# Changing a nanobody against a putative iron-only hydrogenase system regulator

A lone phenylalanine is the only aromatic residue at this binding site. It sits on a strand of the target, a putative iron-only hydrogenase system regulator from the Terrabacteria group, beside a helix rich in small side chains. The structures and binding outcomes described here are all computational estimates, and none has been measured.

Target sequence: MQSRVAVIGIIVEDPASVEALNELLHEFADIIIGRMGIPYHRRDISVISIAVDAPQDRTSALTGRIGALDGVSCRTAFSNLFFDAE

Starting nanobody: EVQLLESGGGEVQPGGSLRLSCAASGFISSNDLLSWYRQAPGKQREWVSYILGGGTTDYAESVKGRFTISRDNAKNTLYLQMSSLRAEDTAVYYCAKTELVFTDNEIEVGRAVWGQGTLVTVKP

This is the structural model for those sequences.
């Protein structure tokens, strides 16, 4: 099964969903290779970027579960490179 | 707009089984992520299971081995087979459809569509 590196861009508009988002990312910690977060107080949002290395189905599942959170949106961009899963 | 309707809830004894259904009013894409969530009284809604169009599934640790998610694309229906039910499983169960759109090496996530819920009560 092949793996791909991807970046997931996340915008959190509803702070009530921050705990649920963090719990979700913890469940997928095995595929997350990096995370950056910016609380953007001027617009009352948080901007989160995470890098993942996983089979596409696993990344798609994470993306979809993030999208089911109230006041949270995301978009996932894949590298064109494919790797053999370790 | 696709609408979702859950059914199959009811009262059951501990250790019992129930099968929940979630019928869609229209077409469900094979790319859509279908999920079950539940909300017990006084608690936040929690994720139970998902199934991707390719058949990949996963489950919350608290239900793993007891619940099985499946989908019938021809009938636009999502199922949750629940067994070995416990009092802790008492909740309103919701199905959800999350659109995943694949374009130019990207996934764009549509807004989730939720059903109205079906109550499952496991007697103490």
């Amino acid at each position: 099964m092949q793996s791909r590196v991807a970046v997931i861009g996340i915008i959190v508009e509803d702070p009530a969903s921050v705990e649920a988002l963090n719990e979700l990312l913890h469940e997928f910690a095995d595929i997350i290779i990096g995370r950056m977060g910016i609380p953007y107080h001027r617009r009352d949002i948080s901007v989160i970027s995470i890098a993942v290395d996983a089979p596409q189905d696993r990344t798609s599942a994470l993306t979809g579960r993030i999208g089911a959170l109230d006041g949270v949106s995301c978009r996932t961009a894949f590298s064109n490179l494919f790797f053999d899963a370790e | 707009e696709v609408q979702l309707l859950e059914s199959g809830g009811g009262e059951v004894q501990p250790g019992g089984s129930l099968r929940l259904s979630c019928a869609a009013s229209g077409f469900i894409s094979s790319n859509d992520l279908l999920s079950w969530y539940r909300q017990a009284p006084g608690k936040q809604r929690e994720w139970v299971s998902y199934i991707l169009g390719g058949g990949t599934t996963d489950y919350a640790e608290s239900v793993k081995g007891r619940f099985t998610i499946s989908r019938d694309n021809a009938k636009n229906t999502l199922y949750l087979q629940m067994s070995s039910l416990r009092a802790e499983d008492t909740a309103v169960y919701y199905c959800a459809k999350t659109e995943l759109v694949f374009t130019d090496n990207e996934i764009e996530v549509g807004r989730a569509v939720w059903g109205q819920g079906t109550l499952v009560t496991v007697k103490p």

Residues are numbered sequentially along each chain, not by an antibody scheme. The nanobody's CDR3 loop pairs backbone to backbone with the target strand at T76 and at that phenylalanine, F78. It also reaches the target helix, which runs through Q56 to A68 and meets CDR2 and the framework as well. Each trial changes the working design, the best nanobody so far.

1. What do F102→Y + I107→E do in CDR3? They bring a predicted gain and enter the working design. F102 only grazes the target, whereas tyrosine packs against Q56 and F78 and hydrogen bonds to R4. Glutamate gives up much of isoleucine's packing but hydrogen bonds to the target's S60 and T63, keeping the backbone bond to T76. A polar side chain plausibly suits those two hydroxyls, though this trial cannot divide the credit.

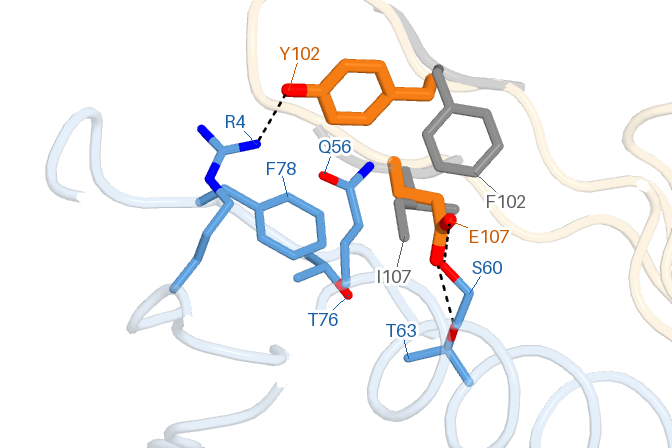
F102→Y + I107→E, with old side chains in gray, new ones in orange, and target residues R4, Q56, S60, T63, T76 and F78 in blue. These views use one predicted model apiece and draw its polar contacts as dashes; the text counts only contacts that most of the models share.

2. How does G110→F fare in CDR3? It scores far below the working design and is dropped. The glycine lies just within reach of the target's G67, and with phenylalanine there the complex cannot be modelled reliably. The ring may be too bulky so near the helix.

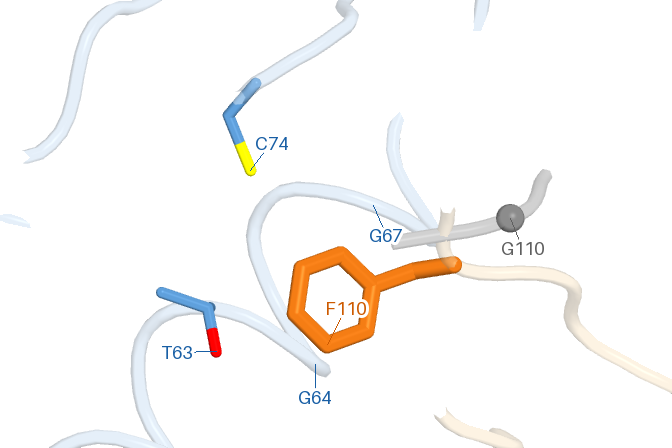
G110→F with target residues T63, G64, G67 and C74.

3. What follows from V109→T, one residue earlier? The predicted gain is large, and the change is kept. Valine rests against the target's T63 and C74, while threonine retains only C74, and the binder's L100 regains a contact with target S60. Swapping a methyl for a hydroxyl preserves the branched shape and adds polarity, but no new hydrogen bond appears, so the contacts do not explain the size of the gain.

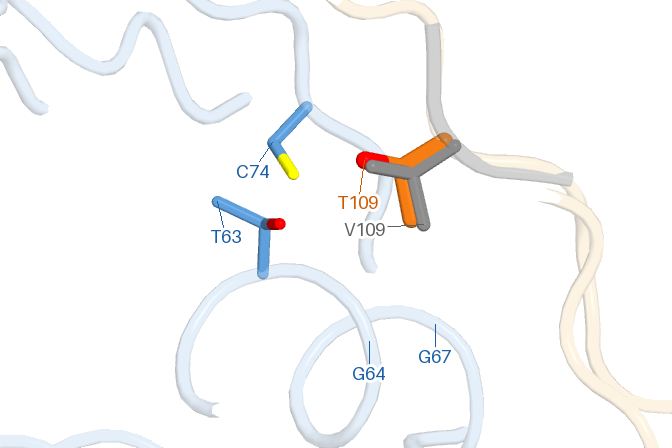
V109→T with target residues T63, G64, G67 and C74.

4. What happens with T98→R at the base of CDR3? It brings a large predicted loss, so threonine stays. T98 lies against the target's G64 and hydrogen bonds to its backbone, while the arginine variant has no dependable placement. Glycine lets a partner come very close to a helix, which probably leaves little room for a long, charged side chain.

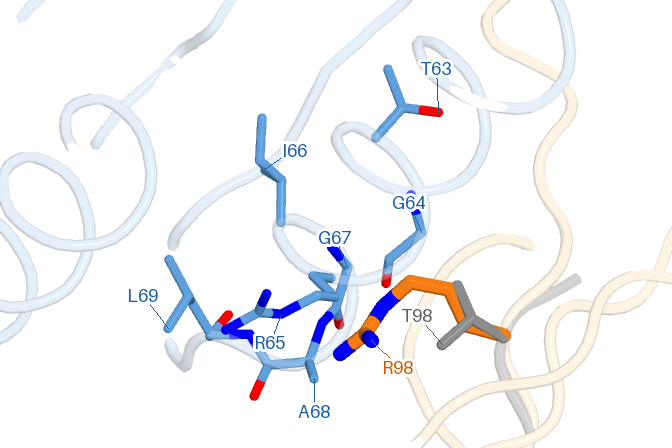
T98→R laid onto the earlier design's pose, with target residues T63 through L69.

5. Where do Y102→I + E108→V leave the design? It is predicted to bind far more weakly, and neither CDR3 change is kept. They remove the tyrosine that meets the target's R4, Q56 and F78, and the glutamate that forms a salt bridge with its R75. The resulting structure is too uncertain to show which matters more.

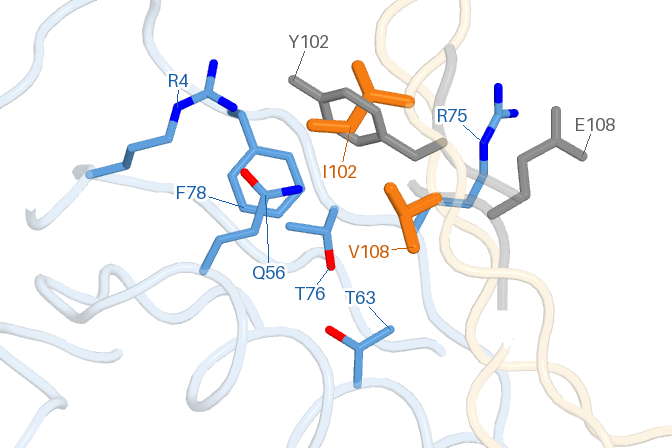
Y102→I + E108→V with target residues including R4, Q56, R75 and F78.

6. What do Y50→F + T56→L do in CDR2? They score about level with the working design, which stands. Phenylalanine keeps tyrosine's contact with the target's A61 and adds R65. Leucine still touches target D57 but has no hydroxyl to hydrogen bond with it. The extra packing may offset the lost bond, or neither may matter much.

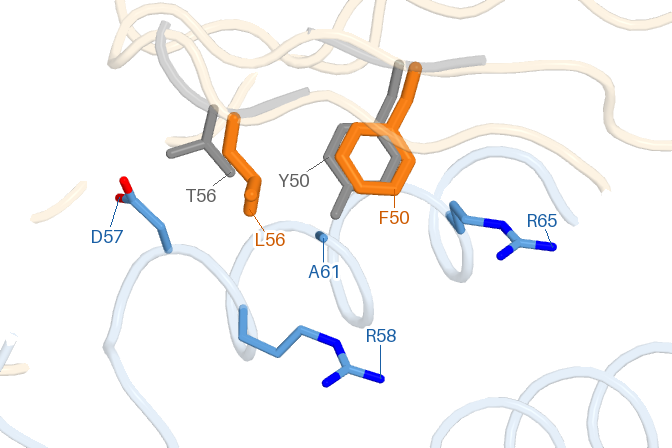
Y50→F + T56→L with target residues D57, R58, A61 and R65.

7. And Y50→L + T56→S at the same positions? This pair is predicted to bind more tightly and is carried forward. Leucine reaches the target's A61 and R65, where tyrosine meets only A61, and serine preserves threonine's hydrogen bond to D57. Added packing with that bond intact could explain the difference from trial 6. The gain comes even though the binder's L33 and T98 lose their contacts with target G64.

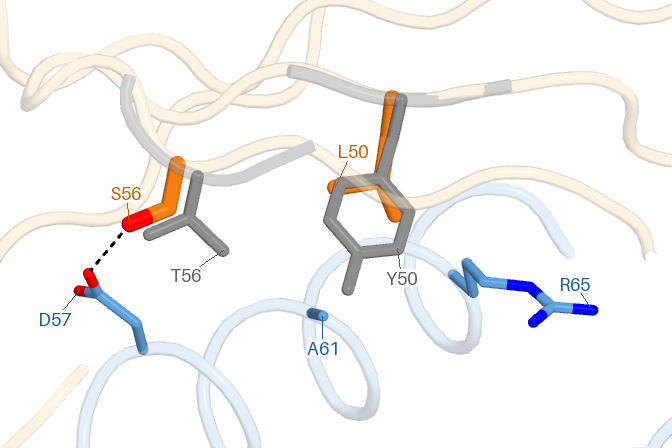
Y50→L + T56→S with target residues D57, A61 and R65.

8. How do Y102→L + T109→V compare? They score far below the working design and are set aside. Leucine only brushes the target's Q56, losing tyrosine's contacts with R4 and F78. Valine recovers packing on target T63 but reverses the favorable change of trial 3, so both changes may contribute.

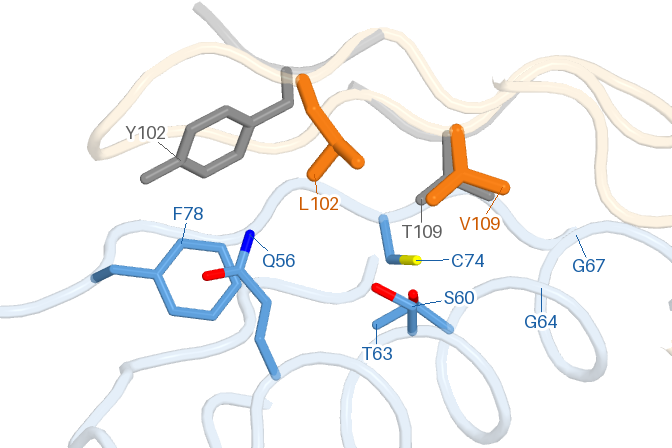
Y102→L + T109→V with target residues including Q56, T63, C74 and F78.

9. What comes of S56→T + E107→S? The result is a predicted loss, and the working design is unchanged. Threonine makes the same contacts with target D57 as serine does. At binder position 107, the backbone bond to target T76 survives, but the hydrogen bonds to S60 and T63 disappear. Serine is probably too short to reach them, making it the likelier cause.

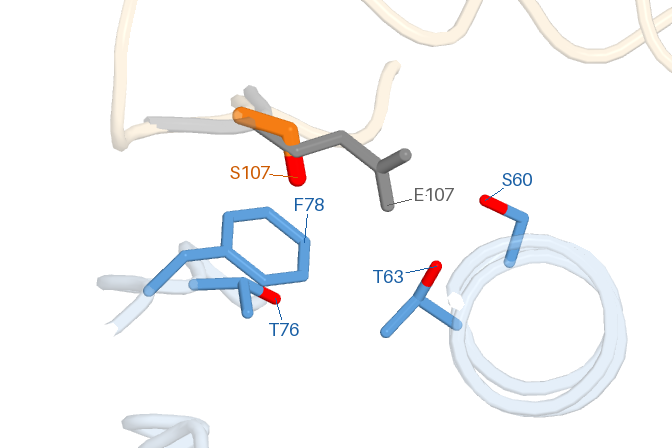
E107→S with target residues S60, T63, T76 and F78.

10. What is the effect of L100→K + T109→V in CDR3? A large predicted loss rules the pair out. Lysine replaces leucine's packing on target S60 with hydrogen bonds to that residue's backbone and to T63. Meanwhile, the binder's Y102 loses its hold on the target's R4, Q56 and F78. Valine at 109 is already disfavored, so lysine's own effect is unclear, but its new bonds do not rescue the design.

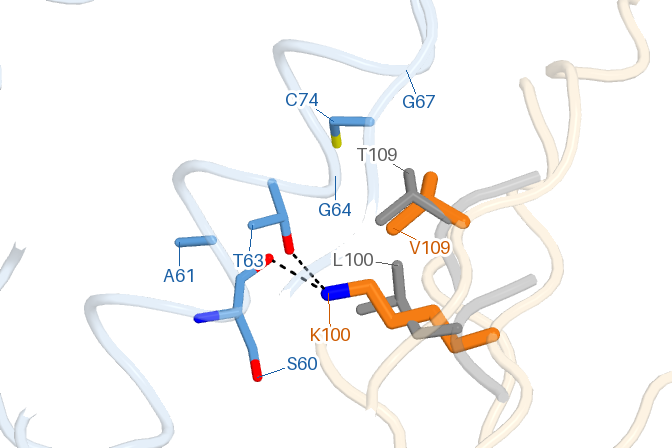
L100→K + T109→V with target residues including S60, T63 and C74.

11. What about L52→I in CDR2 + E108→R in CDR3? Predicted binding is about the same, and neither is adopted. Isoleucine keeps leucine's contacts with the target's D57 and S60 and adds A61. Arginine still packs against target R75, but puts a like charge where there was a salt bridge. Either that bridge contributes little or added packing elsewhere makes up for it.

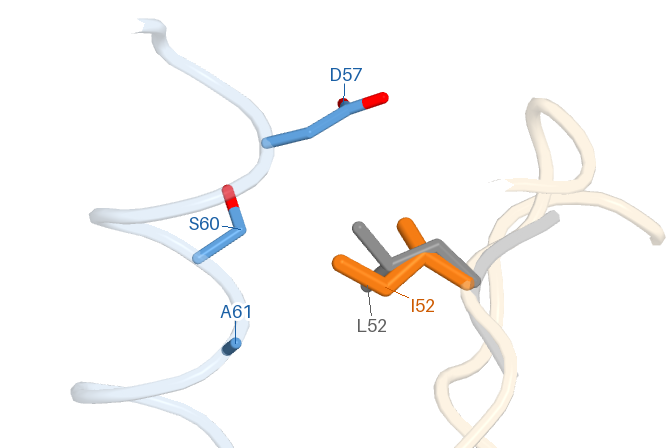
L52→I with target residues D57, S60 and A61.

12. How does G110→N fare? It scores level with the working design, so glycine remains. Both residues merely skim the target's G67. Taken with trial 2, this suggests room for a modest polar side chain, though not for a large ring.

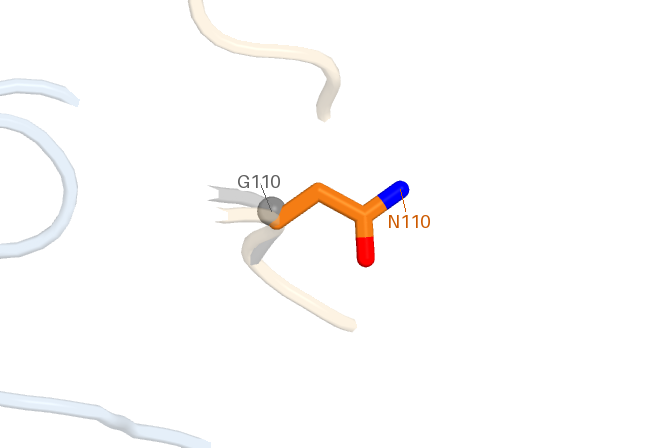
G110→N, with no target residue near enough to be drawn.

13. What do L50→Y + E108→V do together? They score below the working design and are discarded. Tyrosine keeps the contact with target A61 but loses R65, while valine touches target R75 without a salt bridge. Since trial 11 tolerates losing that bridge, binder position 50 is a reasonable suspect, although neither change is tested alone.

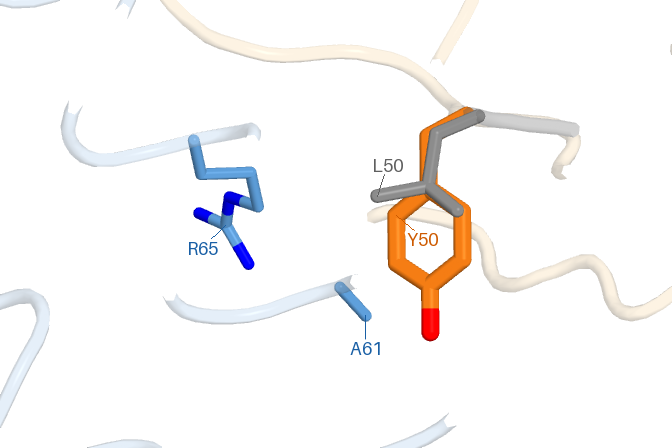
L50→Y with target residues A61 and R65.

14. Where do E106→T + E107→Q in CDR3 lead? They make no clear difference to predicted binding and are not kept. Binder residue 106 hardly meets the target in either form. Glutamine at 107 reproduces glutamate's hydrogen bonds to the target's S60 and T63, along with the backbone bond to T76. Reach and hydrogen bonding seem to count here more than charge.

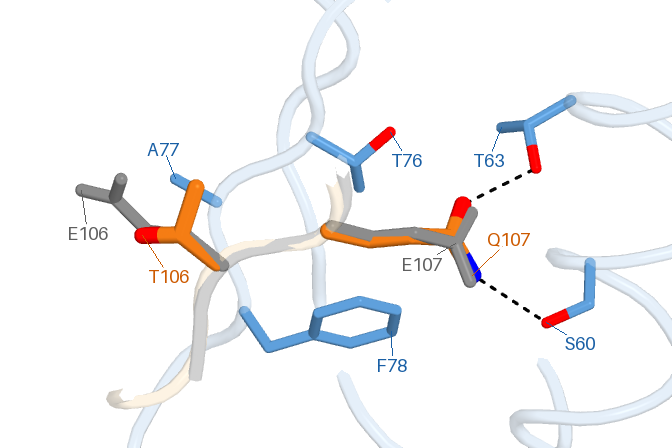
E106→T + E107→Q with target residues S60, T63, T76, A77 and F78.

15. What does Y102→I do alone? The variant is predicted to bind more weakly, so tyrosine stays. Isoleucine scarcely reaches the target's Q56 and loses R4 and F78, and the binder's N105 also stops packing on F78. A new bond from the backbone of binder D104 to target R4 does not make up the difference. The shorter, branched side chain apparently cannot cover the surface that a ring does.

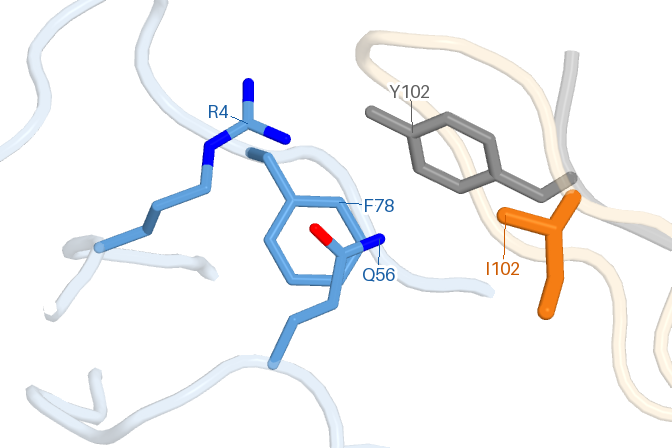
Y102→I with target residues R4, Q56 and F78.

16. How do S56→T + L100→D turn out? They bring a large predicted loss and are dropped. Threonine again preserves the contacts with target D57, whereas aspartate all but loses leucine's contact with target S60. Placing a charge at the interface without a partner is the likelier cost, and a salt bridge gained between binder R45 and target D70 does not offset the loss.

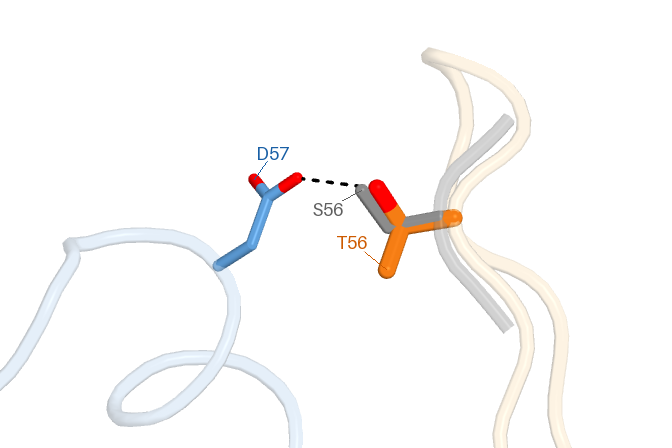
S56→T with target residue D57.

17. What does Y102→F do alone? It scores about the same, and the working design keeps tyrosine. Phenylalanine loses the hydrogen bond to target R4 but still packs against Q56 and F78, so the ring appears to matter more than the hydroxyl. This hints that I107→E drives the gain in trial 1, although the surrounding design differs.

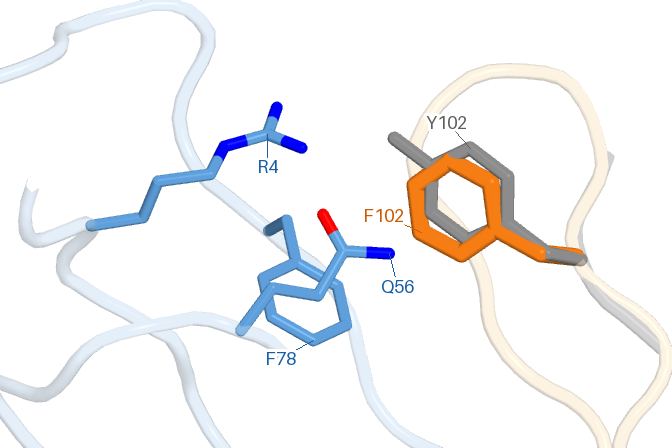
Y102→F with target residues R4, Q56 and F78.

The best design overall is the one from trial 7, carrying Y50→L + T56→S + F102→Y + I107→E + V109→T. It scores far above the starting nanobody, and its interface is predicted with confidence.

Final sequence: EVQLLESGGGEVQPGGSLRLSCAASGFISSNDLLSWYRQAPGKQREWVSLILGGGSTDYAESVKGRFTISRDNAKNTLYLQMSSLRAEDTAVYYCAKTELVYTDNEEETGRAVWGQGTLVTVKP

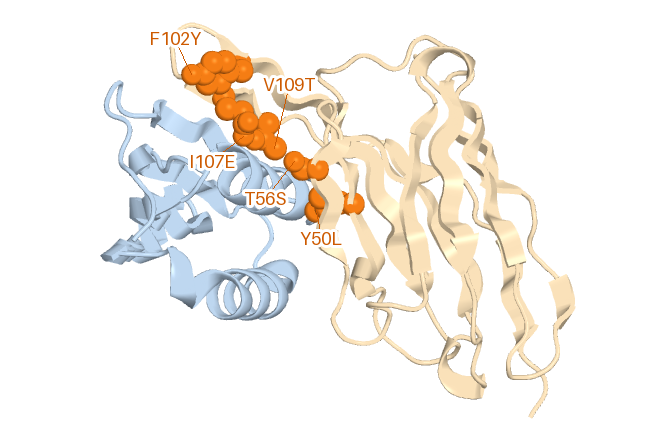
The whole final complex, with the target in pale blue, the binder in pale orange and the side chains that differ from the start as orange spheres.

The predictions favor a binder whose CDR3 pairs with the target strand through the backbones of residues 105 and 107. They favor an aromatic ring at 102 against the target's Q56 and F78, and glutamate or glutamine at 107 to reach its S60 and T63. Threonine over valine at 109, beside target C74, is the clearest single gain. Along the helix, paired changes point to leucine at 50 against the target's A61 and R65, serine at 56 bonding to its D57, and leucine retained at 100 against its S60. Framework residues Y37, W47 and W114 complete the cover over target R65 and A68.

Binder positions 106 and 108 look more tolerant, though valine at 108 appears only in variants with predicted losses. The choices to avoid are an aliphatic side chain at 102, arginine at 98 and a bulky ring at 110, and probably also a charge at 100 or a short side chain at 107.